Q: The target is UPF0102 protein ENT14_01950, from unclassified Spirochaetota.

Target sequence: MNNHQYGNQGEALAKDFIEKQGFTVIEQNFRYGRYGEIDIIGIKDSLLVFFEVKTRHTSSYGNPSYAITYKKKNALRAVATYFLLQNPQYNSKNYTLRFDCITILGQTIEWIQDIVR

Starting antibody Fv, numbered sequentially along each chain: VH: QVQLQESGPGLVKPSETLSLTCAVSGYSISSGYEYGWIRQPPGKGLEWIGSIDDDGDTYYNPSLKSRVTISVDTSKNQFSLKLSSVTAADTAVYYCAGFTYPGFSFANWGQGTLVTVSS VL: QSVLTQPPSVSAAPGQKVTISCSGSSSNIGIFFVSWYQQLPGTAPKRLIYDVFKRPSGIPDRFSGSKSGTSATLGITGLQTGDEADYYCGTWDDNSILVFGGGTKLEIK

A: Every structure and outcome here is a computed prediction, not a measurement.

Q: VH Phe104, in CDR-H3, packs against target Tyr32, Tyr35, Ala75 and Ala78. How does Phe104Tyr stack up against the starting design?

A: Far behind in predicted binding, with no reliable pose. The added hydroxyl probably suits this largely nonpolar site poorly.

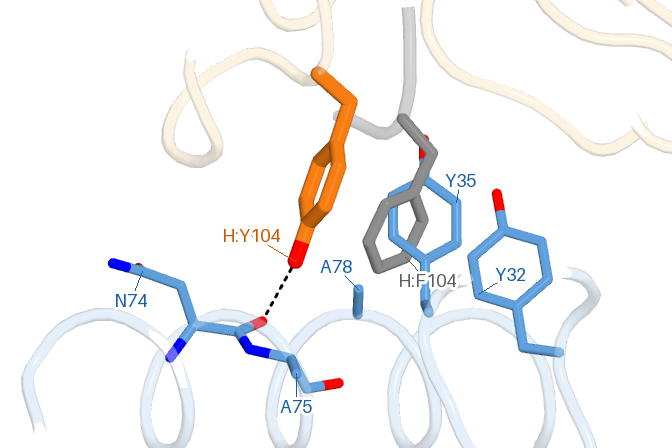
VH Phe104Tyr near target Tyr32, Tyr35, Ala75 and Ala78, with the old side chain gray, the new orange and target residues blue. Each close-up shows one of several predicted models, with close polar atoms joined by dashes; the text follows the consensus of the predictions, so the two can differ.

Q: VL Trp92, in CDR-L3, lies against target Tyr35 and hydrogen-bonds to it. Is binding better after Trp92Lys?

A: No, it's predicted to be far worse, and the pose is uncertain. Lysine likely sacrifices packing while bringing positive charge near target Arg34.

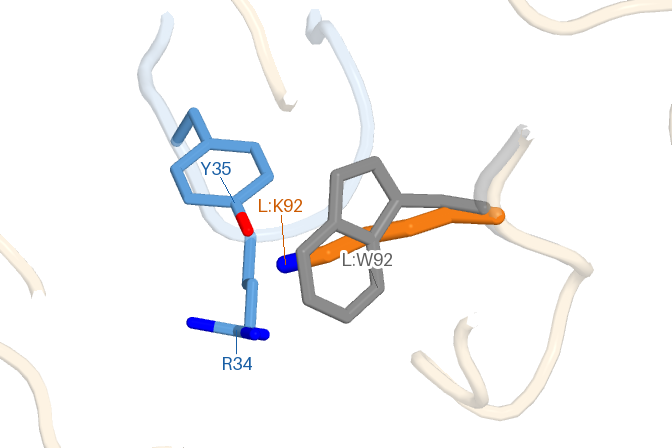
VL Trp92Lys, laid onto the earlier pose, with target Arg34 and Tyr35.

Q: VL Phe33, in CDR-L1, touches target Tyr32, Thr81, Tyr82 and Leu85, and its backbone hydrogen-bonds to that Tyr32. Should Phe33Leu go into affinity maturation?

A: Yes; it's predicted to boost binding, and becomes the running best. Leucine keeps the hydrogen bond and both tyrosine contacts, trading target Thr81 and Leu85 for Ala78. New hydrogen bonds join VH Tyr33 to target Asn74 and the VL Gly30 backbone to target Gln86. The smaller side chain may let the antibody settle closer.

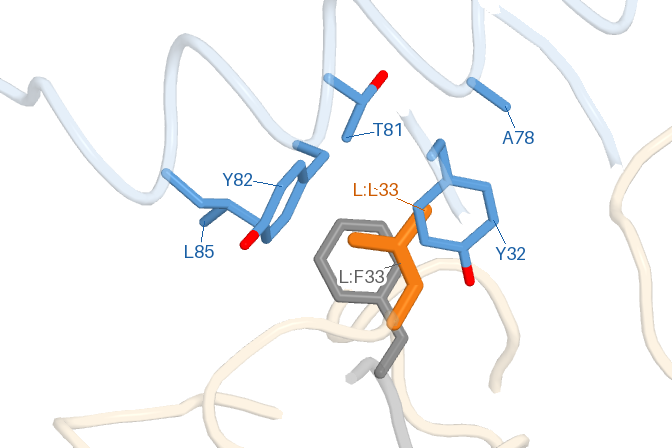
VL Phe33Leu with target Tyr32, Ala78, Thr81, Tyr82 and Leu85.

Q: VH Phe99, in CDR-H3, rests on target Tyr35. Would Phe99Tyr bind weaker than the running best, or stronger?

A: Weaker, the model suggests. The new ring only grazes target Tyr35, which loses its hydrogen bond to VH Glu34 but gains one to VL Trp92. The hydroxyl may disturb a close fit.

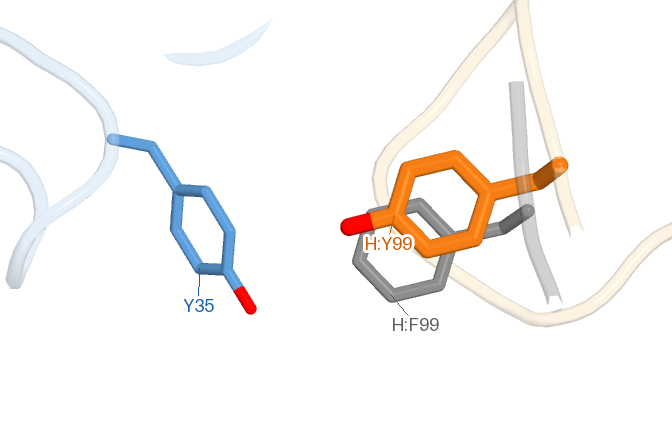
VH Phe99Tyr with target Tyr35.

Q: VL Ile31, in CDR-L1, meets target Tyr82 through packing and a backbone hydrogen bond. How does Ile31Met compare?

A: Roughly level in predicted binding, so isoleucine stays. The packing goes but the hydrogen bond survives, suggesting the backbone matters more here.

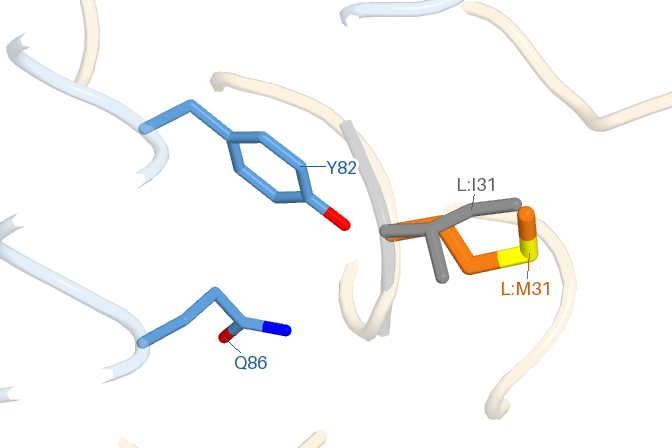
VL Ile31Met with target Tyr82 and Gln86.

Q: The next candidate combines VH Ser31Asp and Tyr33Leu, in CDR-H1, with VL Trp92Leu. The serine has no lasting contact, the tyrosine packs and hydrogen-bonds with target Lys71 and Asn74, and the tryptophan touches target Tyr35. Is binding better?

A: Better, yes, by prediction, and all three carry forward. Both leucines pack against target Tyr35, the aspartate brushes target Lys71, and the VL Ser96 backbone gains a hydrogen bond to target Arg34. Nonpolar enclosure of the ring and complementary charge may both help, but this candidate can't separate the swaps.

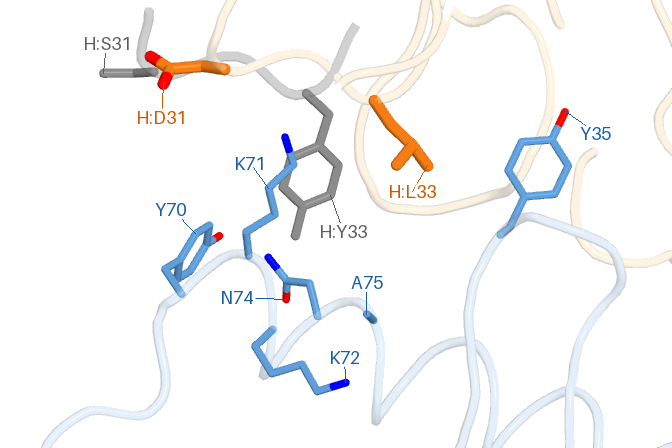
VH Tyr33Leu and Ser31Asp with target Tyr35, Lys71 and Asn74.

Q: VH Tyr59, in CDR-H2, packs against target Arg34. VL Asp51 skims target Thr81 and Leu85, and VL Leu98 skims target Arg34 and Tyr35. Should VH Tyr59His with VL Asp51Thr and Leu98Tyr go forward?

A: No; together they're predicted to undermine binding badly. Histidine keeps the packing and adds a hydrogen bond to target Arg34, but neither new VL residue holds a contact, and the VH Gly32 backbone loses its bond to target Lys71. No single swap can be blamed.

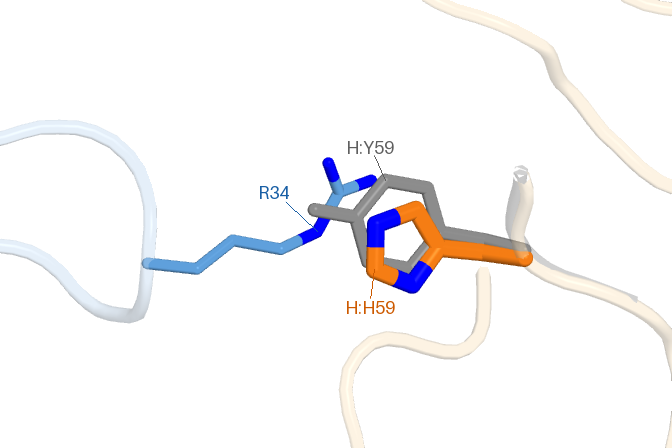
VH Tyr59His, with the old binder laid onto the new pose, beside target Arg34.

Q: VH Tyr35, in CDR-H1, has no stable target contact. Would Tyr35Trp bind weaker or stronger?

A: Stronger, by prediction, making it the running best. Tryptophan has no stable contact either, but VH Phe104 gains target Ala75 and Val79, and VL Val52 reaches target Leu85, while VH Tyr101 loses target Ala75 and Ala78. The larger ring may reshape the loops from within.

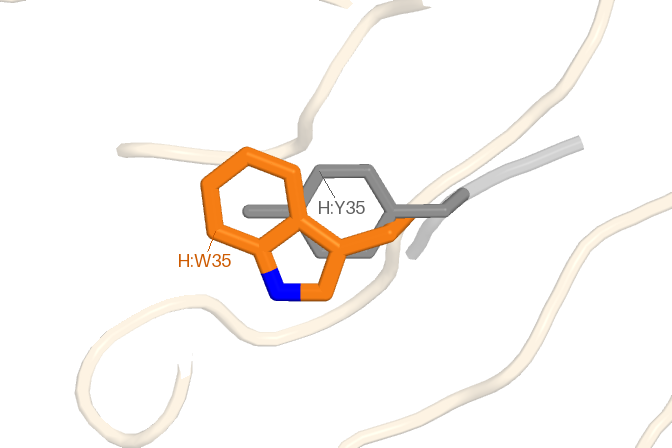
VH Tyr35Trp, with no target residue close enough to draw.

Q: VH Tyr59 and the backbone of VL Ser96 engage target Arg34, while VL Phe53, in CDR-L2, touches target Thr81. How does VH Tyr59Trp with VL Phe53Ser and Ser96Asp stack up?

A: Behind the running best in modelled binding. Tryptophan and aspartate both pack against target Arg34, and the backbone bond persists, but VL Ser53 and Lys54 no longer pack on target Thr81. That loss may contribute, though the swaps aren't separated.

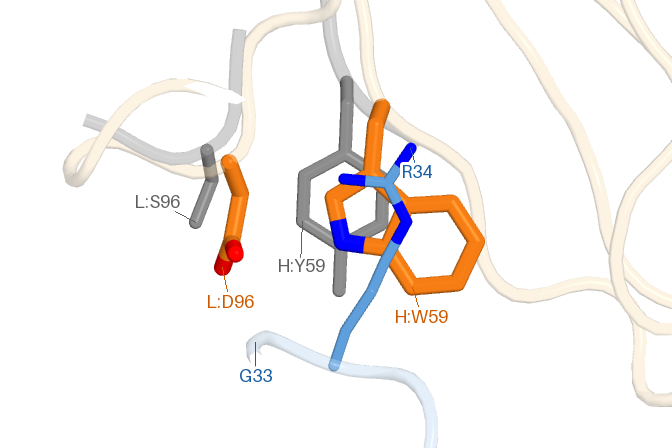
VL Ser96Asp and VH Tyr59Trp with target Gly33 and Arg34.

Q: VL Leu92 sits against target Tyr35. Is binding better after Leu92Val?

A: No, it's expected to be much worse. Valine loses that contact, and VH Glu34 stops packing on the same ring. Valine is probably too short to reach where leucine and tryptophan do.

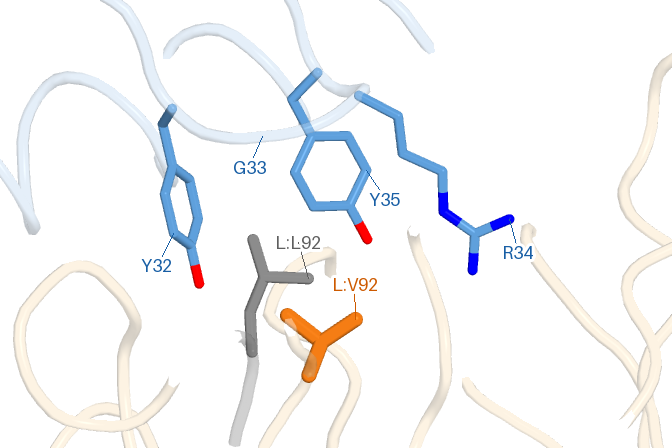
VL Leu92Val with target Tyr32, Gly33, Arg34 and Tyr35.

Q: VH Phe99 packs against target Tyr35, while VH Tyr59 and VL Ser96 contact target Arg34. Should VH Tyr59Trp and Phe99Ile with VL Ser96Asp enter maturation?

A: No; predicted binding drops sharply, and no dependable pose emerges. The other two swaps appeared earlier with a pose intact, so suspicion falls on Phe99Ile.

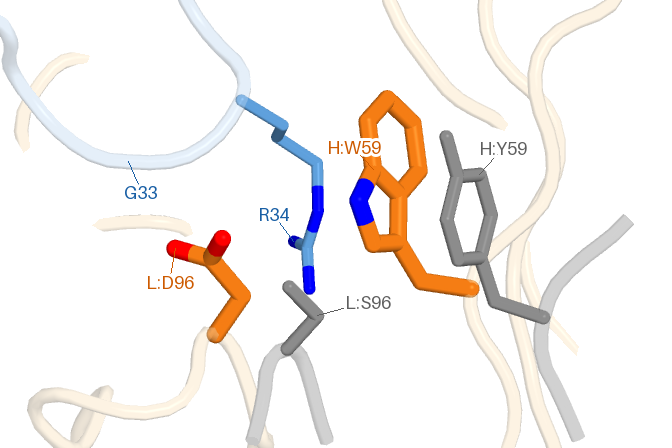
VL Ser96Asp and VH Tyr59Trp with target Gly33 and Arg34.

Q: Would VH Phe99Ile alone, replacing that ring against target Tyr35, bind weaker or stronger?

A: Much weaker, the model predicts, again without a trustworthy pose, so this swap suffices for such a drop. Since tyrosine also falls short, the site seems to favor a flat ring without a polar tip.

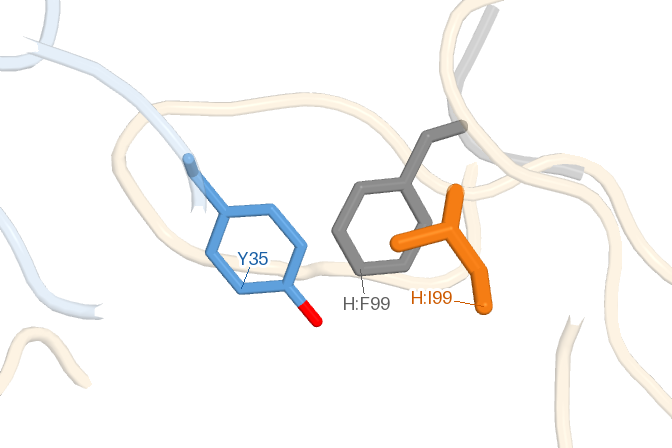
VH Phe99Ile, laid onto the earlier pose, with target Tyr35.

Q: VL Phe53 touches target Thr81. How does Phe53Tyr compare with the running best?

A: Behind it in predicted binding. Tyrosine keeps that contact, so the contacts don't explain the decline.

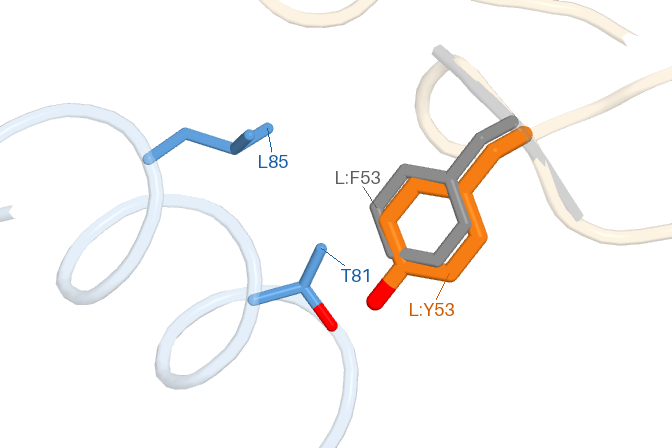
VL Phe53Tyr with target Thr81 and Leu85.

Q: VH Asp31 lightly touches target Lys71. Is binding better after reverting it with Asp31Ser?

A: No, it's predicted to be far worse. Serine makes no lasting contact, and VH Phe104 loses target Val79. Aspartate's attraction to the lysine probably matters more than its light touch implies, supporting its role in the earlier triple swap.

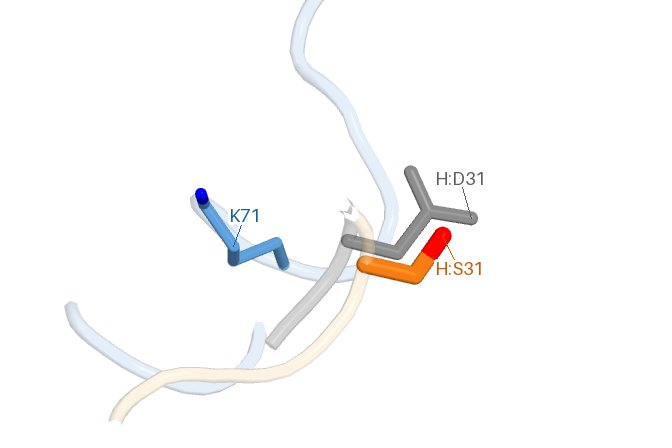
VH Asp31Ser with target Lys71.

Q: Which design is best overall?

A: The one carrying VH Ser31Asp, Tyr33Leu and Tyr35Trp with VL Phe33Leu and Trp92Leu. Its modelled interface is confident, and its predicted binding is far better than the start's.

Final sequence: VH: QVQLQESGPGLVKPSETLSLTCAVSGYSISDGLEWGWIRQPPGKGLEWIGSIDDDGDTYYNPSLKSRVTISVDTSKNQFSLKLSSVTAADTAVYYCAGFTYPGFSFANWGQGTLVTVSS VL: QSVLTQPPSVSAAPGQKVTISCSGSSSNIGIFLVSWYQQLPGTAPKRLIYDVFKRPSGIPDRFSGSKSGTSATLGITGLQTGDEADYYCGTLDDNSILVFGGGTKLEIK

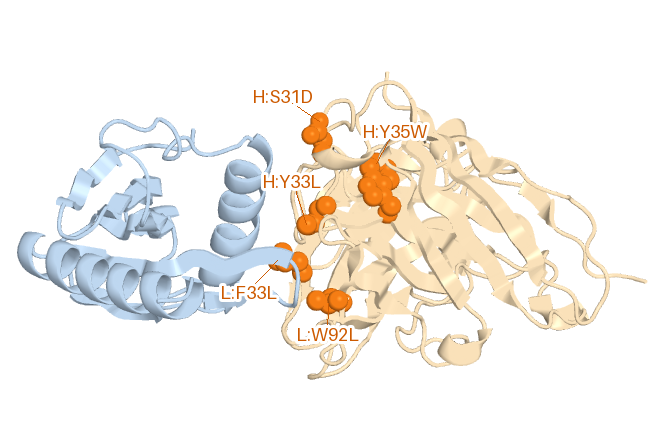
The final complex, target pale blue and binder pale orange, with side chains that differ from the start as orange spheres.

Q: What does this target want from a binder?

A: The predictions favor nonpolar side chains around target Tyr35: phenylalanines at VH 99 and 104, and leucines at VH 33 and VL 92. VH Phe104 and VL Leu33 also cover target Tyr32 and the neighboring helix, while VL Phe53 meets target Thr81. VH Trp35 seems to help indirectly.

They also favor acids facing the target's positive charges: VH Glu34 forms a salt bridge with target Arg34, and VH Asp54 with target Lys71, with VH Asp31 nearby. Backbone hydrogen bonds from VL 31, 33 and 96 anchor target Tyr82, Tyr32 and Arg34, respectively.

They disfavor tyrosine at VH 99, VH 104 or VL 53, isoleucine at VH 99, lysine or valine at VL 92, and giving up the aspartate at VH 31.